Biochemist: Which surface does this nanobody cover on the divalent-cation tolerance protein CutA from Planctomycetia?

The target is MTQIVELSTTTETFEQAQMLARLMVESQLAACVQITGPIQSVYRWQGAVCEATEFRCVAKSTQSCIERLMALVDEKHPYDVPELLVVEVVGCSPAYAQWIVEQLGE

The starting binder is QVQLVESGGGLVQSGDSLRLSCTASGRTSGILVMGWYRQAPGKRRELVADILTSGFTRYADSVKGRFTISRDNTKDTVYLQMNSLKPEDTAVYYCNAFDVDTVKSYWGKGTQVTVSS

Backbone model:
Amino acid sequence: MTQIVELSTTTETFEQAQMLARLMVESQLAACVQITGPIQSVYRWQGAVCEATEFRCVAKSTQSCIERLMALVDEKHPYDVPELLVVEVVGCSPAYAQWIVEQLGE
Amino acid sequence: QVQLVESGGGLVQSGDSLRLSCTASGRTSGILVMGWYRQAPGKRRELVADILTSGFTRYADSVKGRFTISRDNTKDTVYLQMNSLKPEDTAVYYCNAFDVDTVKSYWGKGTQVTVSS
Repeated sequence: MTQIVELSTTTETFEQAQMLARLMVESQLAACVQITGPIQSVYRWQGAVCEATEFRCVAKSTQSCIERLMALVDEKHPYDVPELLVVEVVGCSPAYAQWIVEQLGE
Repeated sequence: QVQLVESGGGLVQSGDSLRLSCTASGRTSGILVMGWYRQAPGKRRELVADILTSGFTRYADSVKGRFTISRDNTKDTVYLQMNSLKPEDTAVYYCNAFDVDTVKSYWGKGTQVTVSS
């Protein structure tokens, strides 16, 4: 039984997010990547609280693809230590789950 | 295993053009991205341009408008047309290919491009 997952990451520019999204979809490791932004990020860096404008990718994928998907993002991401989070999807409509699986060649 | 063979480097004058090419051989079916990086003495290797199988391209800001990357998927070959060359373009240019099945990058041996004033 294929488990649906979402992977999220953020980039500094829209062009960076677009590149990652294309890589994830064209590799057939994600069925869809949604880009949102600009977003404001607040974070601690070197002892100070910082702010930045970022763009967020959310990829729809499966548990069977996720290790390779994470490796692809880690290899191609412009940050040294990017956000790279995976969440399990507890519910998904049957039609959407089937569509995801079909795009990944499972 | 993927092997990359580069050609087209050389010595030119400022304002001249060069065309680099790189052909992948071996197990190439998983190669999604091909492209060019460069490294000048004392500097880090930096992306110049890359191109996906789909034709989607990315360029470093320093080369936009002057360099054009293209790809022939039937020959597993990537090209870099470098116009309006400047002395700061002087570097070793490395071909790179990224295989999505193994999640590995492959590198060529590099070709020297030298631009004199």

Structural biologist: Mainly two helical stretches. One carries the target's Met19, Arg22, Leu23 and Glu26, the other its Arg68, Leu72, Glu75 and Lys76. Numbering is sequential along each chain, not an antibody scheme. Every structure and every effect on binding here is predicted, not measured. Each variant is compared with the reference, the best design so far.

Biochemist: What does swapping the binder's valine 103 to tyrosine do?

Structural biologist: The calculation strongly disfavors it. Val103, in CDR3, rests against the target's Arg68, Ala71 and Leu72. With tyrosine there is no reliable pose, perhaps because the ring is too large for that spot.

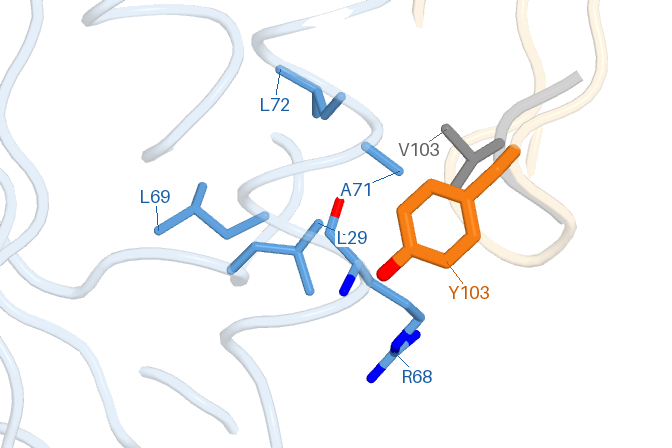
Valine 103 to tyrosine, overlaid on the earlier pose near target Arg68, Ala71 and Leu72, with the old side chain gray, the new orange and target residues blue. These views use one predicted model apiece and draw its polar contacts as dashes; some don't hold up in repeat predictions, and the text doesn't count them.

Biochemist: And phenylalanine 98 to aspartate, also in CDR3?

Structural biologist: Heavily disfavored. The ring lies across the target's Leu72, Glu75 and Lys76, whereas the variant cannot be placed with confidence. Aspartate probably strips away nonpolar cover and brings negative charge toward Glu75.

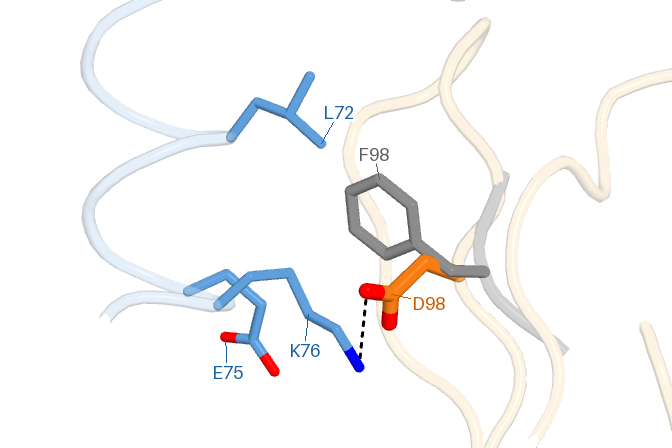
Phenylalanine 98 to aspartate, with target Leu72, Glu75 and Lys76.

Biochemist: In CDR2, what about serine 54 to histidine with phenylalanine 56 to asparagine?

Structural biologist: That pair is strongly disfavored. Ser54 hydrogen-bonds to the target's Glu26, and Phe56 covers its Gln18, Met19 and Arg22. The variant has no dependable pose, and losing either the small hydroxyl side chain or the ring could be responsible.

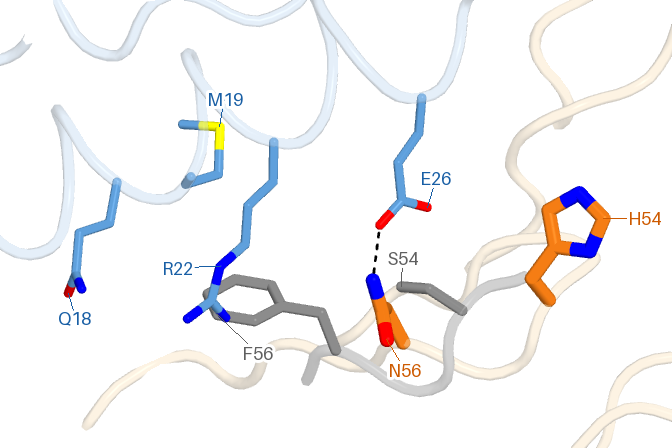
Serine 54 to histidine and phenylalanine 56 to asparagine, with target Gln18, Met19, Arg22 and Glu26.

Biochemist: Suppose we take leucine 52 to arginine and serine 54 to arginine.

Structural biologist: The calculation comes down hard against them. Leu52 nestles against the target's Met19, Arg22 and Glu26, while Ser54 bonds to Glu26. Arginines might pair with that glutamate, yet no trustworthy pose emerges. Crowding or repulsion from Arg22 may outweigh the attraction.

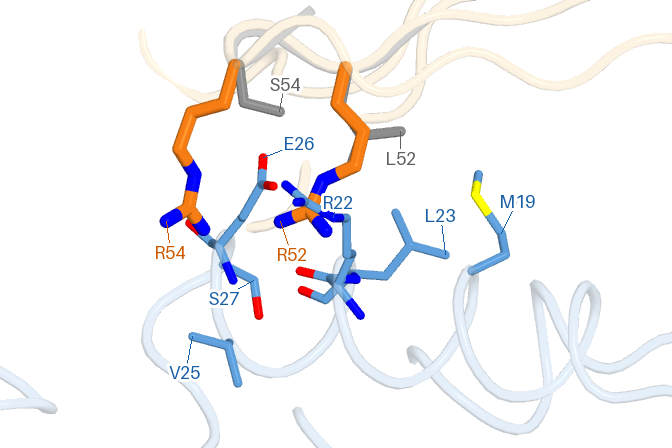
Leucine 52 to arginine and serine 54 to arginine, overlaid on the earlier pose near target Met19, Arg22 and Glu26.

Biochemist: How about leucine 52 to valine with valine 100 to alanine?

Structural biologist: Also disfavored by a wide margin, with the binder's placement uncertain. Shorter side chains could leave gaps where Leu52 meets the target's Met19 and where Val100, in CDR3, meets its Ser27. Their effects cannot be separated.

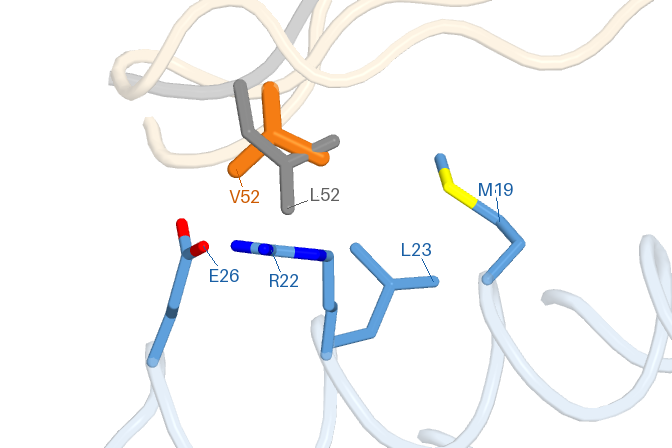
Leucine 52 to valine, with target Met19, Arg22, Leu23 and Glu26.

Biochemist: What happens with valine 103 to isoleucine?

Structural biologist: It is strongly favored by the calculation and becomes the reference. Isoleucine keeps the contacts with the target's Ala71 and Leu72 but gives up Arg68. Its extra carbon plausibly fills this nonpolar patch better, without tyrosine's bulk.

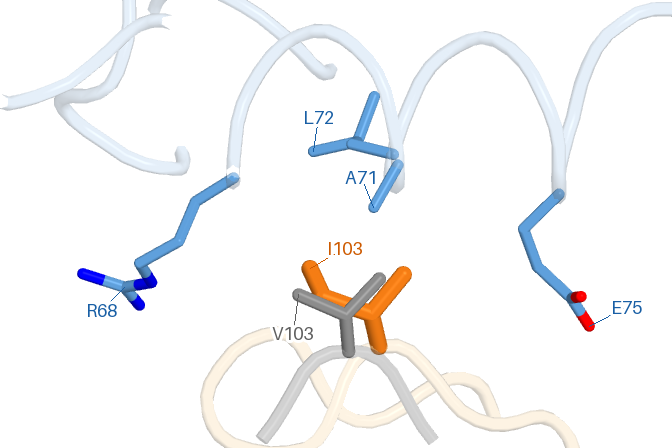
Valine 103 to isoleucine, with target Arg68, Ala71, Leu72 and Glu75.

Biochemist: With Ile103 in place, what about asparagine 96 to threonine?

Structural biologist: Sharply disfavored. Asn96, in CDR3, only grazes the target's Lys76, and threonine makes no consistent contact. The binder's Leu52 also loses a contact it has with the target's Leu23. These small changes hardly explain the size of the drop, so asparagine may help shape the loop.

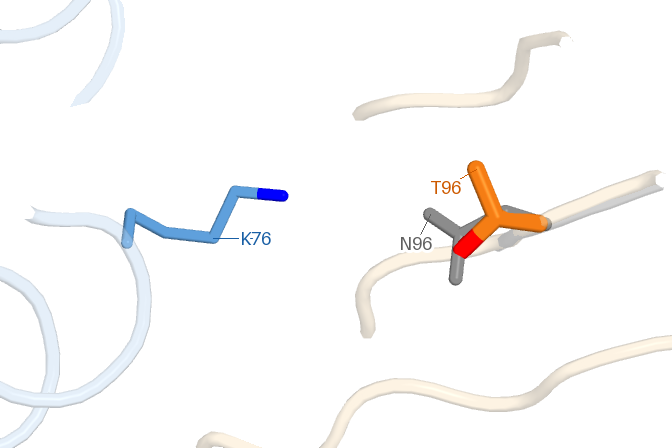
Asparagine 96 to threonine, with target Lys76.

Biochemist: And phenylalanine 56 to tyrosine?

Structural biologist: The calculation is indifferent, so phenylalanine stays. Both rings lie against the target's Met19 and Arg22, and the added hydroxyl appears to contribute little.

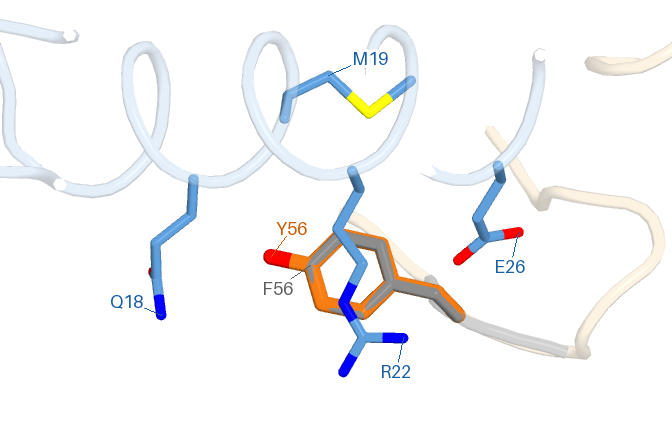
Phenylalanine 56 to tyrosine, with target Gln18, Met19, Arg22 and Glu26.

Biochemist: What comes of aspartate 50 to leucine, in CDR2?

Structural biologist: It is heavily disfavored. Asp50 merely brushes the target's Met19. Leucine might seem a better neighbor for methionine, but the variant finds no convincing pose. The contacts don't explain this, though aspartate may support the binder's own structure.

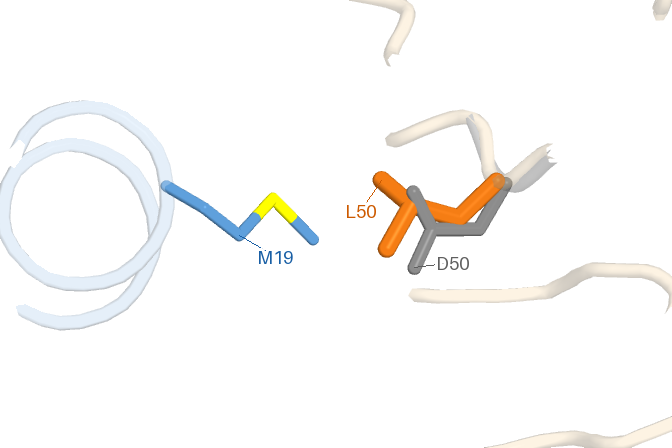
Aspartate 50 to leucine, overlaid on the earlier pose near target Met19.

Biochemist: How does phenylalanine 98 to leucine fare?

Structural biologist: It is neither favored nor disfavored, and isn't kept. Leucine holds the target's Leu72 and Lys76 but loses Glu75. Elsewhere, the binder's Val33 and Asn96 engage Lys76, and its Arg44 forms a salt bridge with the target's Asp80. Given the aspartate result, nonpolar character seems to matter more here than a ring.

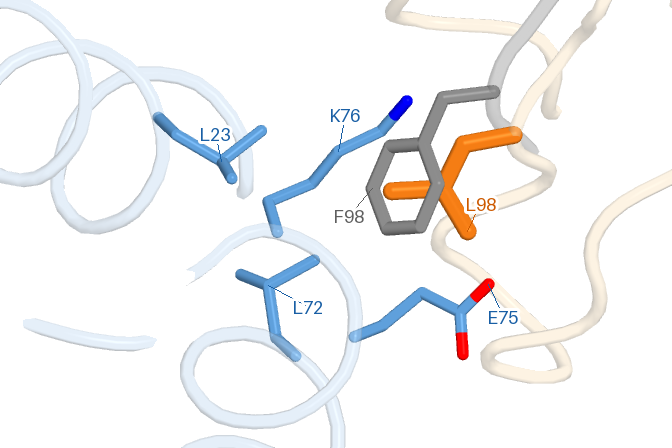
Phenylalanine 98 to leucine, with target Leu23, Leu72, Glu75 and Lys76.

Biochemist: What about valine 33 to leucine, in CDR1, with arginine 58 to glutamate, in CDR2?

Structural biologist: The calculation favors this variant, which becomes the reference. Both old residues touch the target's Met19. Leu33 keeps that contact and adds Leu23, while Glu58 keeps it and adds Glu15. The binder also gains a salt bridge from Arg44 to Asp80, and hydrogen bonds from Asn96 to Lys76 and from the Tyr59 backbone to Glu15. Leucine's longer nonpolar reach may help, and two neighboring glutamates are no obvious advantage, but neither swap can be credited alone.

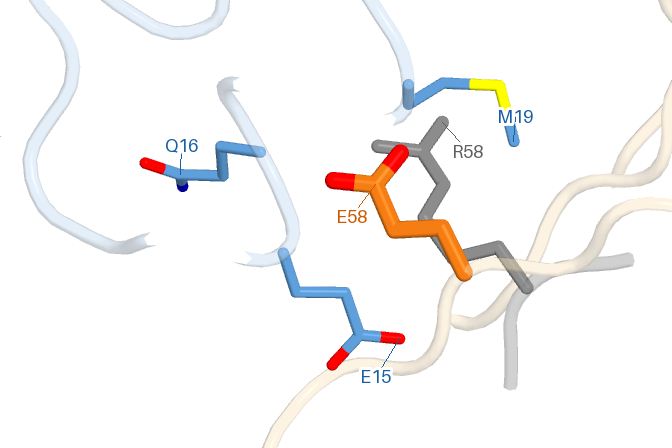
Arginine 58 to glutamate, with target Glu15, Gln16 and Met19.

Biochemist: Next door to Leu33, what does leucine 32 to methionine do?

Structural biologist: The calculation shows no real preference, and leucine remains. Either side chain sits against the target's Leu23, Glu26 and Ser27, as suits their similar size and nonpolar character.

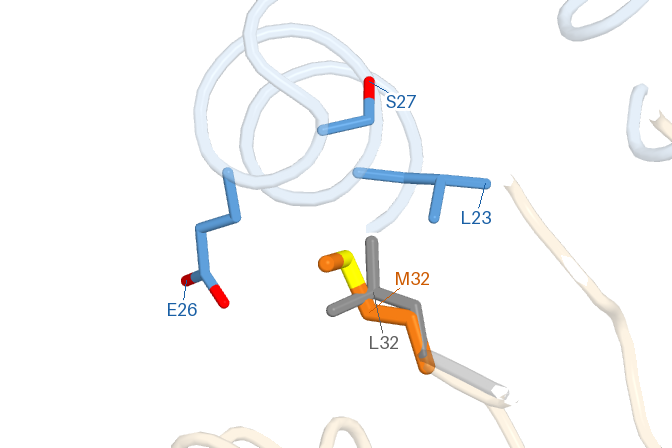
Leucine 32 to methionine, with target Leu23, Glu26 and Ser27.

Biochemist: And leucine 52 to tryptophan with isoleucine 103 to leucine?

Structural biologist: Strongly disfavored, without a reliable pose. In the reference, Leu52 fits against the target's Met19, Arg22 and Leu23, and Ile103 against its Ala71 and Leu72. Tryptophan may be too big, or leucine may branch in the wrong place.

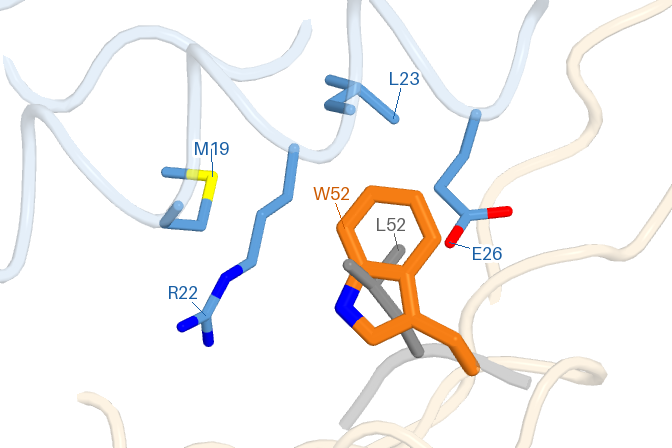
Leucine 52 to tryptophan, with target Met19, Arg22, Leu23 and Glu26.

Biochemist: What of serine 54 to lysine with isoleucine 103 to tryptophan?

Structural biologist: Again the calculation weighs heavily against the pair and cannot settle on a pose. Lysine replaces the serine bonded to the target's Glu26, and tryptophan puts a large ring where isoleucine meets Ala71 and Leu72. The earlier tyrosine result suggests that bulk at 103 could be enough, though lysine may contribute.

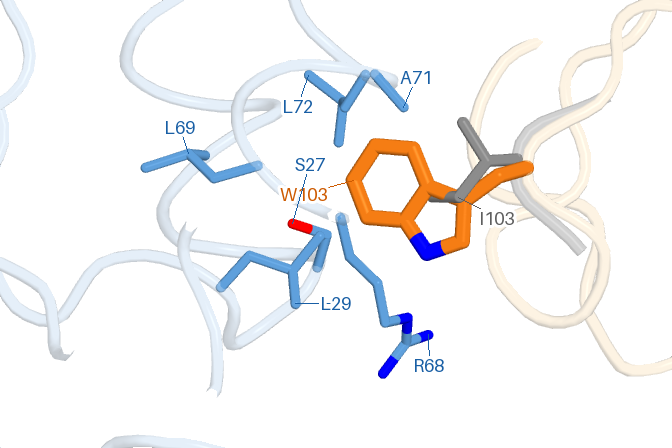
Isoleucine 103 to tryptophan, overlaid on the earlier pose near target Arg68, Ala71 and Leu72.

Biochemist: How about serine 105 to glutamine, in CDR3?

Structural biologist: It comes out level, so serine stays. Serine hydrogen-bonds to the target's Glu75. The longer glutamine lies along Glu75 and Lys76 and bonds to both, including the Glu75 backbone. Meanwhile the binder's Glu58 and Tyr59 lose hold of the target's Glu15, and its Asp61 moves away from that like charge. Gains at one edge may offset losses at the other.

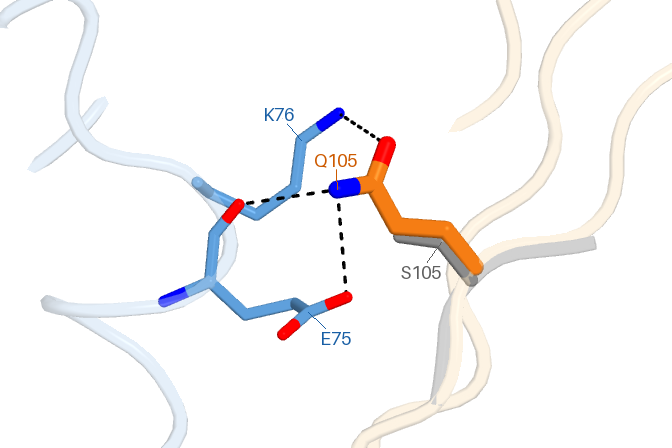
Serine 105 to glutamine, with target Glu75 and Lys76.

Biochemist: What happens with phenylalanine 56 to methionine and tyrosine 59 to proline, both in CDR2?

Structural biologist: That variant is disfavored. Methionine preserves the ring's contacts with the target's Gln18, Met19 and Arg22. Proline, which has no backbone amide hydrogen, loses the bond Tyr59 makes to the target's Glu15, and the binder's Glu58 and Asp61 withdraw from Glu15 too. Proline is a plausible cause, but it isn't tested alone.

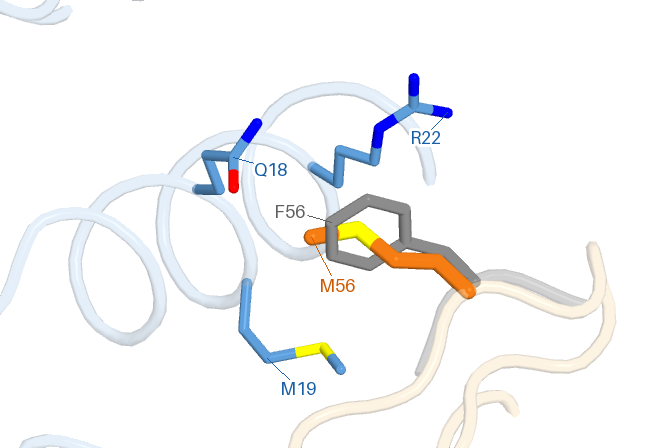
Phenylalanine 56 to methionine, with target Gln18, Met19 and Arg22.

Biochemist: And leucine 32 to tyrosine with leucine 33 to phenylalanine?

Structural biologist: The calculation disfavors them strongly. Tyr32 leaves the target's Leu23 and Glu26, keeping Ser27 and bonding to its backbone. Phe33 trades Met19 and Leu23 for Glu75 and Lys76 on the other helix. The binder's Asp50 gains a salt bridge with Lys76, but its CDR2 loses Gln18 and Glu15. Together the rings seem to push the binder into a different position.

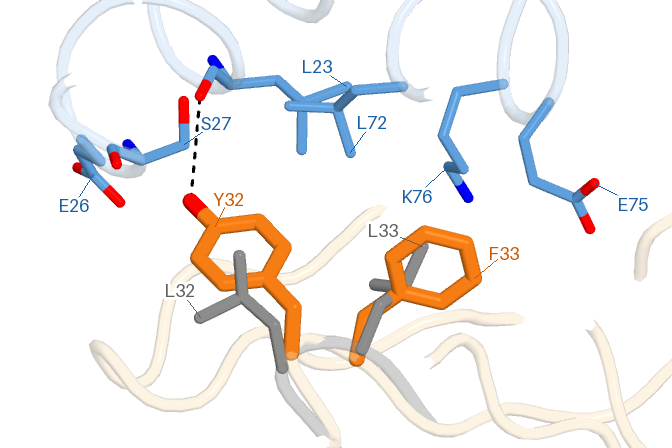
Leucine 32 to tyrosine and leucine 33 to phenylalanine, with the old binder overlaid on the new pose near target Leu23, Ser27, Glu75 and Lys76.

Biochemist: Which design comes out best overall?

Structural biologist: The one carrying valine 103 to isoleucine, valine 33 to leucine and arginine 58 to glutamate. The calculation strongly favors it over the start and predicts its interface with confidence.

Its sequence is QVQLVESGGGLVQSGDSLRLSCTASGRTSGILLMGWYRQAPGKRRELVADILTSGFTEYADSVKGRFTISRDNTKDTVYLQMNSLKPEDTAVYYCNAFDVDTIKSYWGKGTQVTVSS

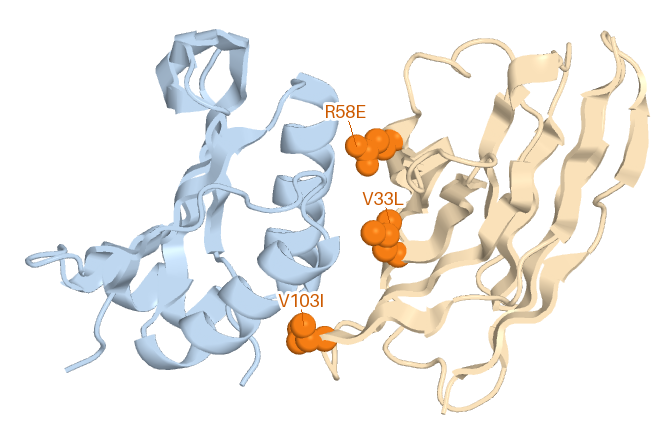
The whole final complex, with the target pale blue, the binder pale orange and side chains that differ from the start as orange spheres.

Biochemist: So what does this target want from a binder?

Structural biologist: The predictions favor well-fitted nonpolar side chains over both helices. The binder's Leu32, Leu33, Leu52 and Phe56 cover the target's Met19 and Leu23 region, while its Phe98 and Ile103 cover Leu72. Isoleucine is preferred at 103, and methionine at 32, tyrosine at 56 and leucine at 98 are tolerated.

Around that core, the favored design makes polar links from its Ser54 to Glu26, Ser105 to Glu75, Asn96 to Lys76, Arg44 to Asp80, and Lys64 and the Tyr59 backbone to Glu15. Extra bonds alone don't ensure better predicted binding.

The predictions argue for keeping Asp50 and Asn96, and for avoiding aspartate at 98 and large rings at 103. Less certainly, since those swaps come in pairs, they discourage replacing Leu52, enlarging Ser54, putting asparagine at 56 or proline at 59, and placing rings at both 32 and 33.